The surface this nanobody covered was a mostly helical patch on a STAS domain-containing protein from Ignavibacteria, where oily side chains lay among polar and acidic ones. All structures here were modeled, and every verdict on binding is a computed prediction, not a measurement.

The target: MSEDFTIISELNNNILVLKTNGYINNTGGEKIAQEFSKHQDSVKKVVIDLEKSNVVNSIGISYLLEIVESLNESGGKLFFTNLDPTIEKTFQIMGIFQFAEKTDSIDSVVG

The starting nanobody: EVQLQASGGGLVQPGGSLRLSCAASGIHSKRYMMSWYRQAPGKQREVVATILKSALTRYQDSVEGRFTISRDMAKNTVYLQMNSLKPEDTAVYFCNAILFDRDFEDYWGQGTQVTVSS

The two are predicted to dock like this:
């Protein structure tokens, strides 16, 4: 069986970049959270690159909020970049931007 | 069925305090978000404060430091403590719940009026 969801993770200057590919539902959201947990003690900034993720559901979003909760305990922040307009609207409606930030590029978070 | 009942509004002088309550029934979700919104005359409804089931909170900039959102899990009630009230806080206040167990659904309580005037 092939998986529908994949992640490429990169650690750069204590910033974790997660480049996701696929549907951020219960399965995708869980995989994002699992990848974050491997690094959570060593990073304070996480960027999720959504260039290849065009669809989310509410369960997937709840996993992203788990990452927000973990980062807030250490004074860290969650960022999103390359958002499809539909995902951006969904995140606004679901309140995700109350807890996380948009960024135009990974370089602006590093700097 | 989810039902939200907001109460605690009233008339208060500038600098005063009020505590709003939102009694909730029918929430059985493992993960949810509760918020207070307000709508002033002639303005769009805006979020004031939010609390996650985990108790993580967020506030609109104009109320941070003056308002506190909290929850009593035993009574299924969310509160908004409003201190140092200003005339600009005059609005109808609504409570809202978003549940993450299903496709996007949100629930609203009836509004409660808060009026801050000398």
């Amino acid at each position: 069986m092939s998986e529908d969801f994949t992640i490429i993770s990169e650690l750069n200057n204590n910033i974790l970049v997660l480049k996701t590919n696929g549907y951020i539902n219960n399965t995708g959201g869980e995989k994002i959270a699992q990848e974050f947990s491997k690094h959570q003690d060593s990073v304070k900034k996480v960027v999720i690159d959504l260039e290849k993720s065009n669809v989310v559901n509410s369960i997937g979003i709840s996993y992203l909020l788990e990452i927000v909760e973990s980062l807030n305990e250490s004074g860290g922040k969650l960022f999103f970049t390359n958002l499809d307009p539909t995902i951006e609207k969904t995140f606004q409606i679901m309140g995700i931007f109350q807890f996380a930030e948009k960024t135009d590029s990974i370089d602006s978070v590093v700097g | 069925e989810v039902q939200l009942q907001a109460s605690g509004g009233g008339l208060v002088q500038p600098g005063g305090s009020l505590r709003l309550s939102c009694a909730a029934s029918g929430i059985h979700s493992k993960r949810y978000m509760m918020s207070w919104y307000r709508q002033a005359p002639g303005k769009q409804r805006e979020v004031v404060a939010t609390i996650l089931k985990s108790a993580l909170t967020r506030y609109q900039d104009s109320v941070e430091g003056r308002f506190t959102i909290s929850r009593d899990m035993a009574k299924n009630t969310v509160y908004l403590q409003m201190n140092s009230l200003k005339p600009e806080d005059t609005a109808v206040y609504f409570c809202n719940a978003i549940l993450f167990d299903r496709d996007f659904e949100d629930y609203w309580g009836q509004g409660t009026q808060v009026t801050v005037s000398s």

Numbering runs sequentially along each chain, with no antibody scheme. At the start, the binder's CDR1 reached target S62, E66 and F99, its CDR2 lay against target E69, N72, Q98 and F99, and its CDR3 covered target S58, I61, S62, L65, I93 and M94. Each trial changed the binder and compared the result with the incumbent, the best design up to that point.

Trial 1 changed T to A at position 57 in CDR2 and L to I at position 99 in CDR3. Against the incumbent, the prediction was stronger binding. Position 57 only grazed target F99 either way, and position 99 had no steady contact, so direct contacts did not explain the gain. Elsewhere, binder R31 picked up a hydrogen bond to target S62 and stopped packing against E66. Both changes were carried forward.

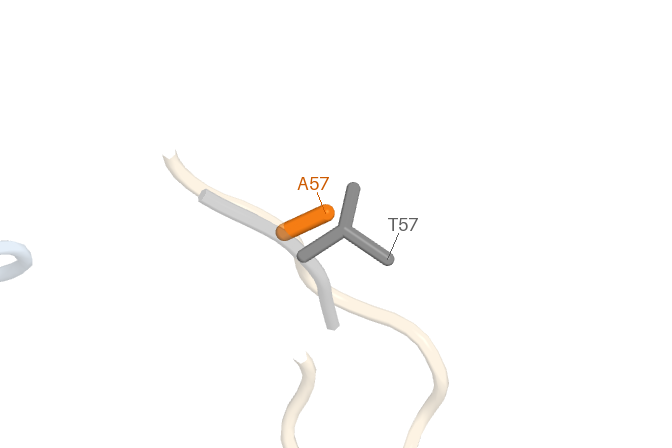
T to A at position 57, with the old side chain gray and the new one orange; target residues are blue in these close-ups, though none is near enough to appear here. Dashes in these pictures mark polar contacts in a single prediction; only those that persist from model to model count as bonds in the text.

Trial 2 changed R to P at position 58 in CDR2 and F to D at position 100 in CDR3. The modeled complex seemed far more loosely bound, and no reliable pose emerged. The arginine had touched target Q98 and F99, while the phenylalanine had nestled among target S58, I61, S62, L65 and M94. Burying a charge in that partly oily site would probably be costly, though proline could also have strained CDR2.

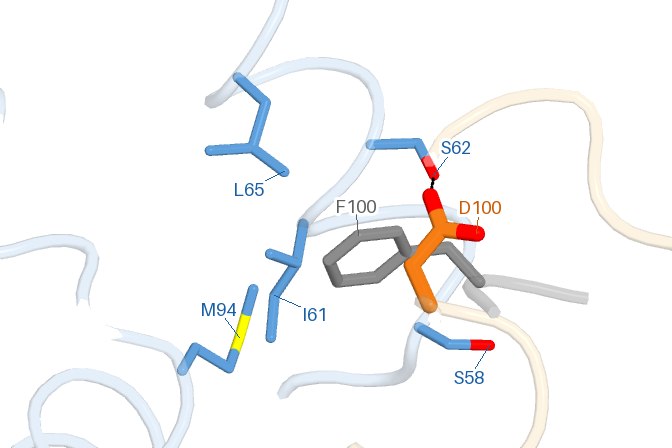
F to D at position 100, with target S58, I61, S62, L65 and M94.

Trial 3 changed K to R at position 53 in CDR2 and I to K at position 98 in CDR3. In the model, this looked like a far better binder than the incumbent. The arginine only brushed target E69, and the lysine leaned on target M94, as isoleucine had. Binder M33 gained packing against target L65 and F99, and binder T50 against target Q98, while a few other contacts faded. Lysine's long carbon stem can cover a methionine and leave its charge in water, which may have helped the interface settle. The pair became part of the incumbent.

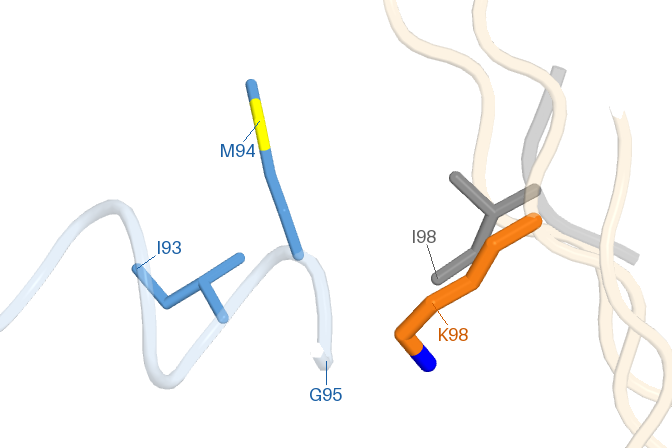
I to K at position 98, with target I93, M94 and G95.

Trial 4 changed R to K at position 53 and L to I at position 56, both in CDR2. Predicted binding was equivalent, and the incumbent stayed. Isoleucine kept leucine's contacts with target N72 and F99 and added E69, while lysine had no steady partner. Since position 53 could revert without evident cost, K98 was probably the more useful half of trial 3.

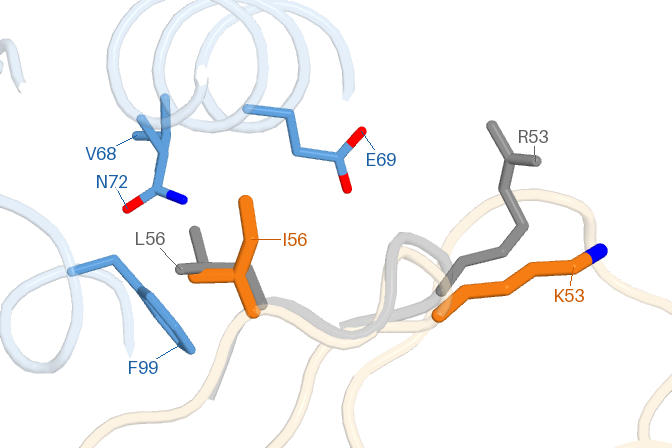
L to I at position 56 and R to K at position 53, with target V68, E69, N72 and F99.

Trial 5 changed L to Y at position 52 in CDR2 and F to L at position 104 in CDR3. The complex was predicted to be much more loosely bound, and its pose became uncertain. Binder L52 had fitted against target E69 and F99, and binder F104 against target M94. A bulky ring may have crowded the first site, or leucine may have left the second underfilled.

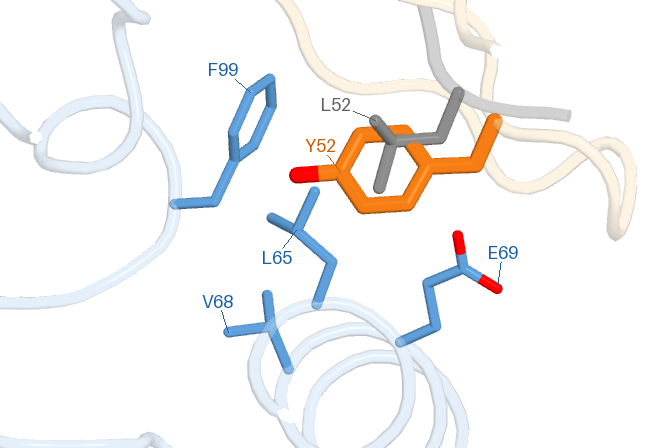
L to Y at position 52, with target L65, V68, E69 and F99.

Trial 6 changed R to I at position 58 and F to Y at position 104. The variant looked like a worse binder by prediction. Position 58 still rested on target F99 and position 104 on target M94, so the contacts offered no clear cause. One possibility was that tyrosine's hydroxyl sat poorly in oily surroundings.

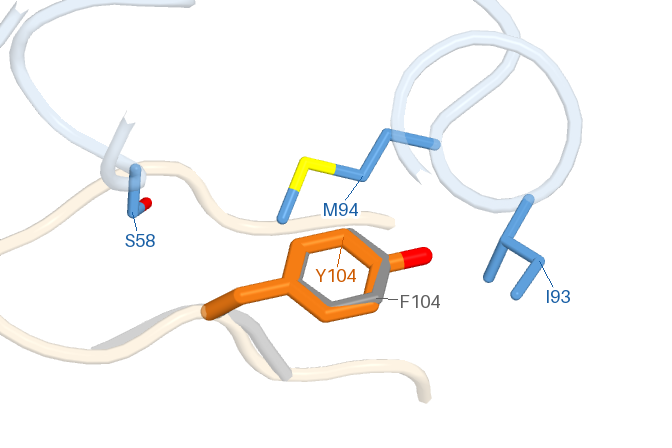
F to Y at position 104, with target S58, I93 and M94.

Trial 7 changed L to G at position 56 and K to R at position 98. Computed binding was weaker than the incumbent's. Glycine all but gave up leucine's packing against target N72 and F99, whereas arginine stayed on target M94 and added a hydrogen bond to the I93 backbone. Binder R58 gained a hydrogen bond to target N72 but came close to the like charge of target K77. The lost packing and that repulsion may have outweighed the new bonds.

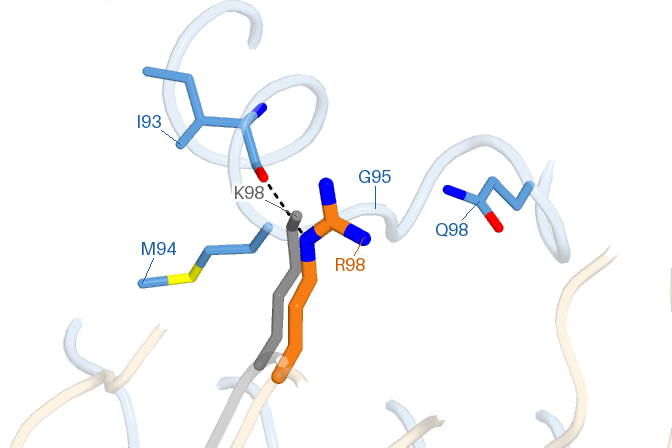
K to R at position 98, with target I93, M94, G95 and Q98.

Trial 8 changed R to K at position 58 and K to Q at position 98. With these, the modeled complex seemed much more loosely held. Position 58 remained against target F99. Glutamine hydrogen-bonded to the backbone of target I93 but no longer covered M94, and binder M33 lost its hold on target L65 and F99. A polar bond was apparently a poor trade for that nonpolar contact.

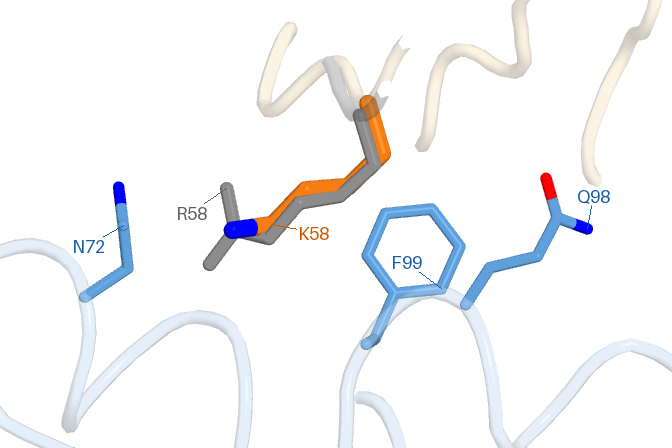
R to K at position 58, with target N72, Q98 and F99.

Trial 9 changed R to E at position 31 in CDR1 and L to F at position 52. The model made this a far worse binder, with no dependable pose. Binder R31 had lain against target S62, near the acidic E66, which could repel a glutamate. Position 52 had again received a ring where leucine fitted against target E69 and F99. Either change could have been responsible.

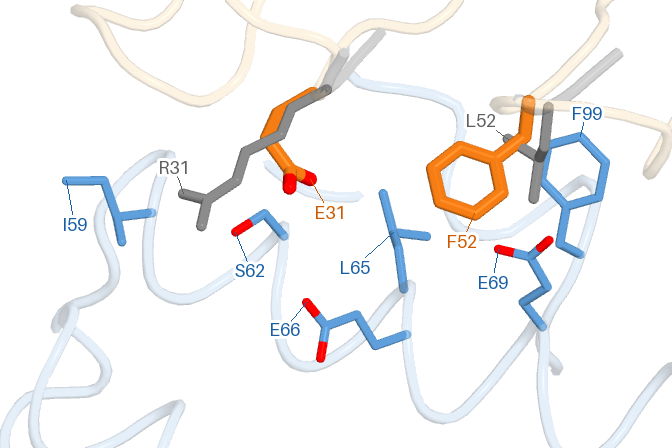
L to F at position 52 and R to E at position 31, with target I59, S62, L65, E66, E69 and F99.

Trial 10 changed S to Q at position 35 in CDR1 and T to M at position 50 in CDR2. The forecast against the incumbent was much weaker binding. Glutamine lost serine's faint touch on target Q98. Methionine still packed against target Q98 and F99 but lacked threonine's hydrogen bond to Q98, and binder V47 lost contact with that residue too. Despite some new contacts elsewhere, this spot seemed to prefer a compact, polar side chain.

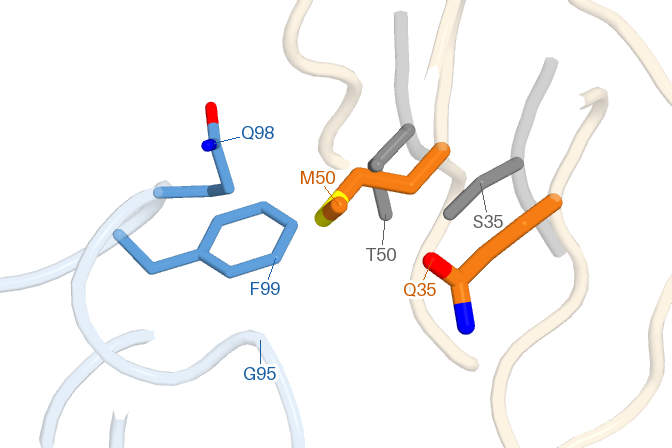
T to M at position 50 and S to Q at position 35, with target G95, Q98 and F99.

Trial 11 changed R to H at position 31 and S to H at position 54 in CDR2. The predicted complex seemed just as tightly bound. Binder H31 kept the contact with target S62. Binder H54 gave up serine's side-chain hydrogen bond to target E69 but made a backbone bond to it and a further bond to E66, with which binder R53 now formed a salt bridge. This acidic edge appeared to accept different arrangements of donors. The incumbent was retained.

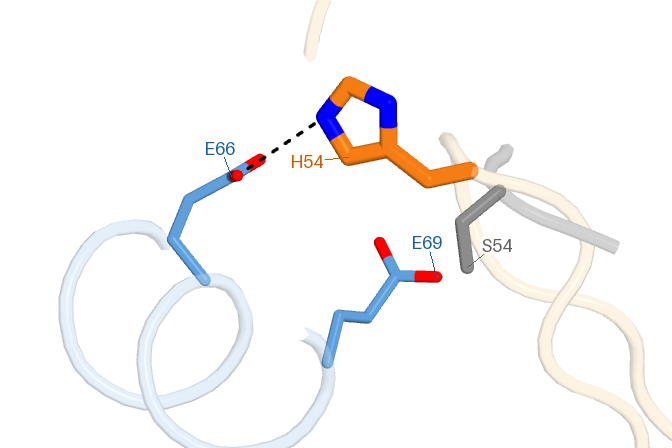
S to H at position 54, with target E66 and E69.

Trial 12 changed L to V at position 56 and R to V at position 58. The modeled variant looked neither better nor worse, and was not kept. Both valines preserved the old packing, with position 56 adding target E69 and position 58 adding target Q98, although binder T50 stopped packing against the latter. Arginine's charge seemed dispensable. Valine also resembles isoleucine, which shifted suspicion for trial 6 toward the tyrosine.

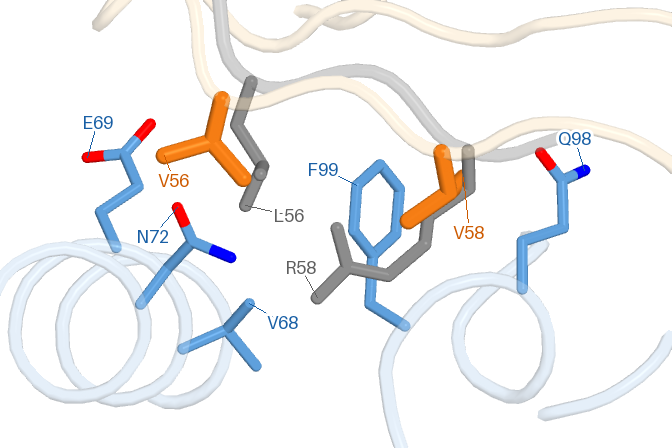
L to V at position 56 and R to V at position 58, with target V68, E69, N72, Q98 and F99.

Trial 13 changed L to M at position 56 and R to K at position 58. Computed binding was on a par with the incumbent, which stayed. Methionine covered target N72 and F99 and reached V68, while lysine rested on F99. Because lysine was tolerated here, the glutamine at position 98 became the likelier cause of the drop in trial 8.

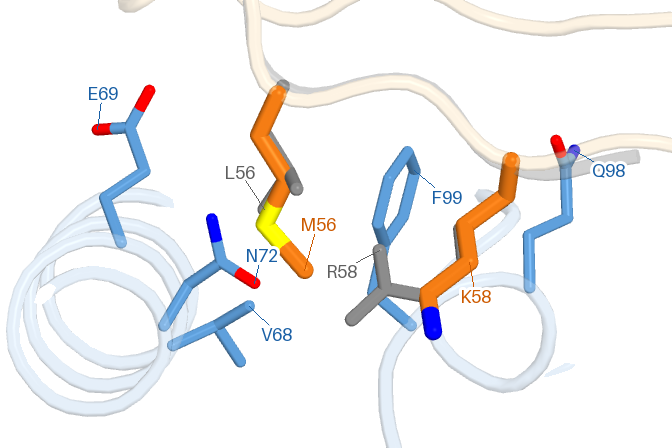
L to M at position 56 and R to K at position 58, with target V68, E69, N72, Q98 and F99.

Trial 14 changed L to Y at position 52 and F to Y at position 104. The complex was expected to be far more loosely bound, and the model could not place it with confidence. Tyrosine at position 104, beside target M94, had left the pose intact in trial 6. That pointed to position 52, where every aromatic replacement had coincided with an unsettled pose, probably for lack of room beside target E69 and F99.

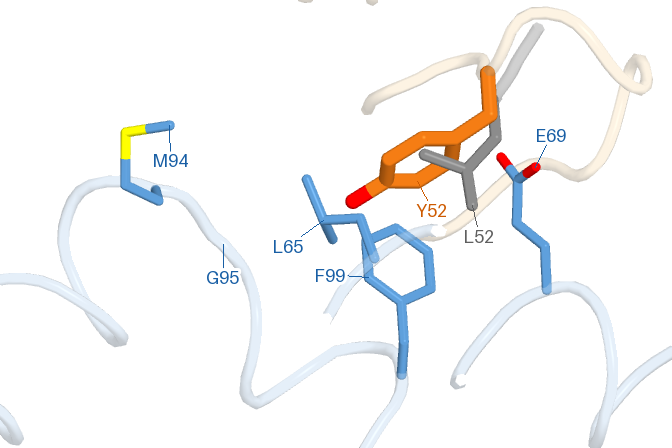
L to Y at position 52, with target L65, E69, M94, G95 and F99.

Trial 15 changed R to H at position 31 and D to Q at position 103 in CDR3. By prediction, the variant was no better or worse a binder, so the incumbent stood. Histidine kept the contact with target S62 and added packing and a hydrogen bond to E66. Position 103 only skimmed target S58 in either form. Again, the extra bond at this edge brought no evident benefit.

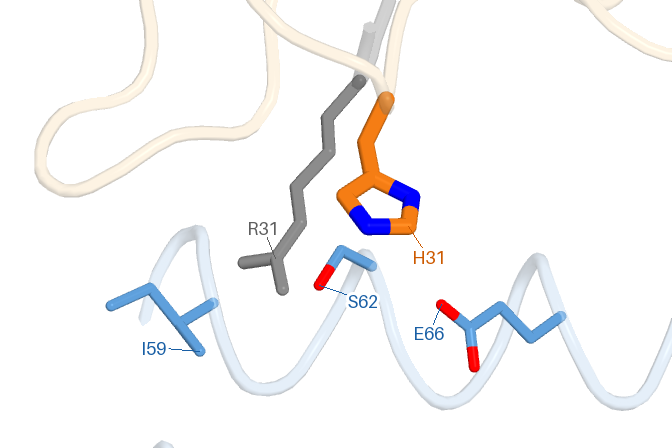
R to H at position 31, with target I59, S62 and E66.

Trial 16 changed R to G at position 58 and R to E at position 102 in CDR3. Predicted binding was stronger than the incumbent's. Glycine scarcely touched target Q98 and F99, and position 102 remained marginal beside target S58 and I59. The gains lay elsewhere: binder M33 moved from target L65 and F99 to M94, framework Y37 hydrogen-bonded to the backbone of target I93, and framework V47 packed against target G95. Removing a long side chain may have let the nanobody reseat itself, though neither change was tested alone. Both were carried forward.

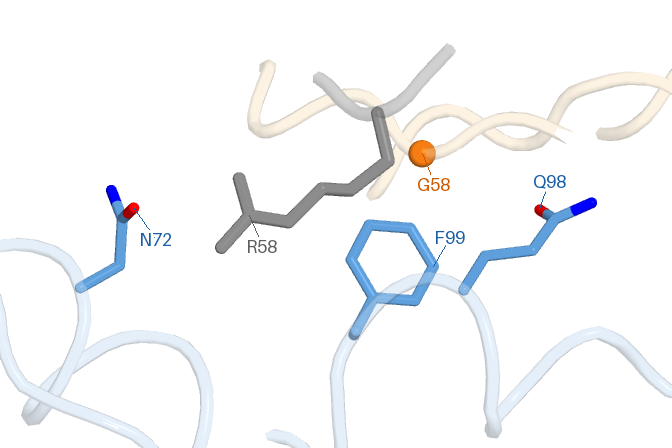
R to G at position 58, with target N72, Q98 and F99.

Trial 17 changed T to N at position 50 and Y to W at position 59, both in CDR2. The computed complex seemed far less tightly bound. Asparagine kept threonine's bonds to target Q98 and added others to the backbone of M94 and G95, while binder W59 made a backbone bond to target Q98. Binder M33 lost its packing on target M94, but the contacts did not readily explain so large a drop.

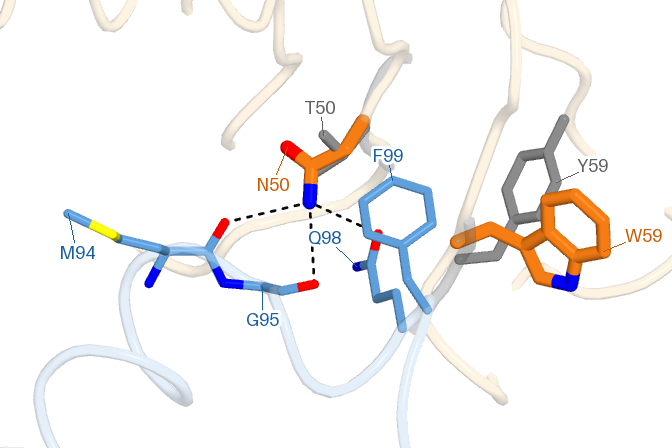
T to N at position 50 and Y to W at position 59, with target M94, G95, Q98 and F99.

Trial 18 changed S to A at position 54 and G to P at position 58. The variant looked like a much worse binder in the model. Alanine lost serine's hydrogen bonds and packing with target E69, and proline barely reached target Q98. The contacts that binder M33, Y37 and V47 had gained in trial 16 also disappeared. The missing hydroxyl, a stiffened backbone, or both may have shifted the fit.

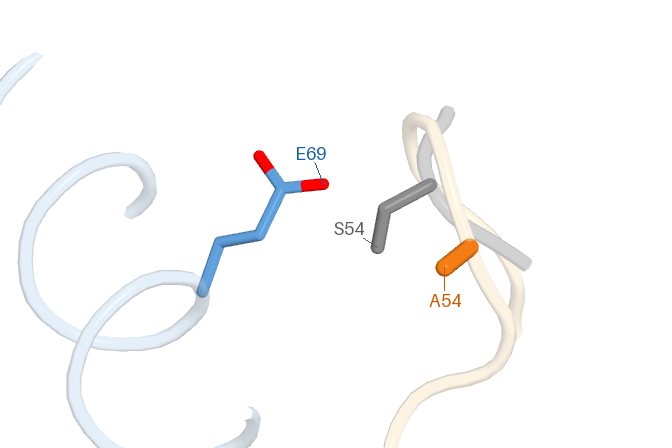
S to A at position 54, with target E69.

Trial 19 changed T to I at position 50 and F to Y at position 100. The prediction was far weaker binding, without a trustworthy pose. Isoleucine removed the hydroxyl that had bonded to target Q98, while tyrosine added one to the ring lodged against target I61, L65 and M94. Either mismatch in polarity might have been enough.

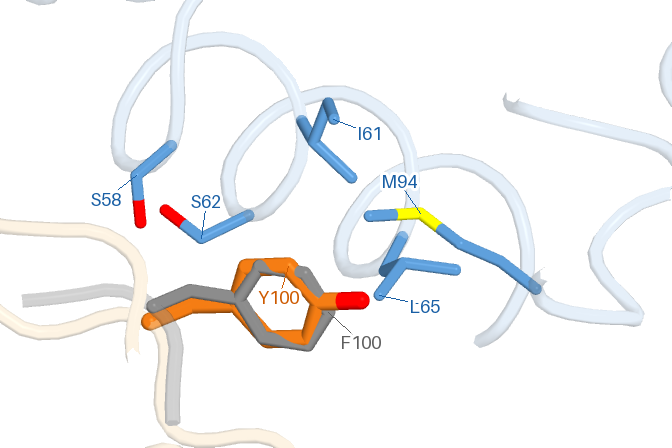
F to Y at position 100, with the variant laid onto the earlier design's pose beside target S58, I61, S62, L65 and M94.

The best design overall came from trial 16 and carried R53, A57, G58, K98, I99 and E102. It was predicted to bind far better than the starting nanobody, with a confidently modeled interface.

Its sequence: EVQLQASGGGLVQPGGSLRLSCAASGIHSKRYMMSWYRQAPGKQREVVATILRSALAGYQDSVEGRFTISRDMAKNTVYLQMNSLKPEDTAVYFCNAKIFDEDFEDYWGQGTQVTVSS

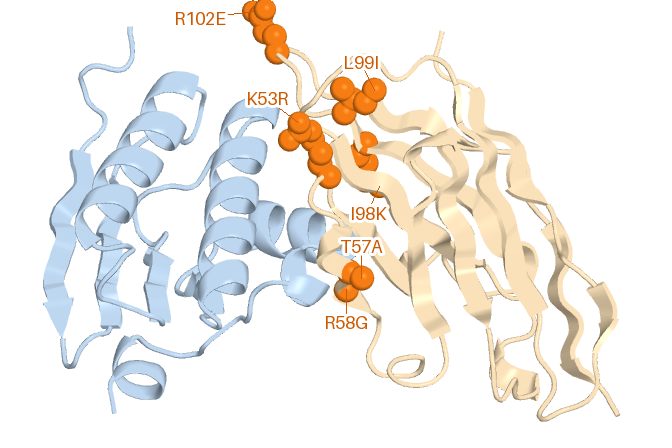
The whole final complex, with the target pale blue, the binder pale orange and the side chains that differ from the start as orange spheres.

Because the changes came in pairs, the lessons for individual positions are inferences. The predictions favored keeping the target's oily surface well covered, with binder F100 against target I61, L65 and M94, and binder M33, K98 and F104 also on M94. Around target F99, they favored leucine at binder position 52 and an aliphatic side chain at 56, where isoleucine, valine and methionine all served.

They also favored a few well-placed polar groups: binder T50 facing target Q98, a hydrogen-bond donor such as serine or histidine at position 54 facing target E69, and arginine or histidine at position 31 near target S62 and E66. Glycine at binder position 58 accompanied a fit that brought framework Y37 and V47 against target I93 and G95.

The changes to avoid, on these predictions, were aromatic rings at binder position 52, glycine at 56, proline at 58, acid at 31, and the replacements tried for T50, K98, F100 and F104. Extra hydrogen bonds were no guarantee of improvement, especially when they came at the expense of packing on target M94 or F99.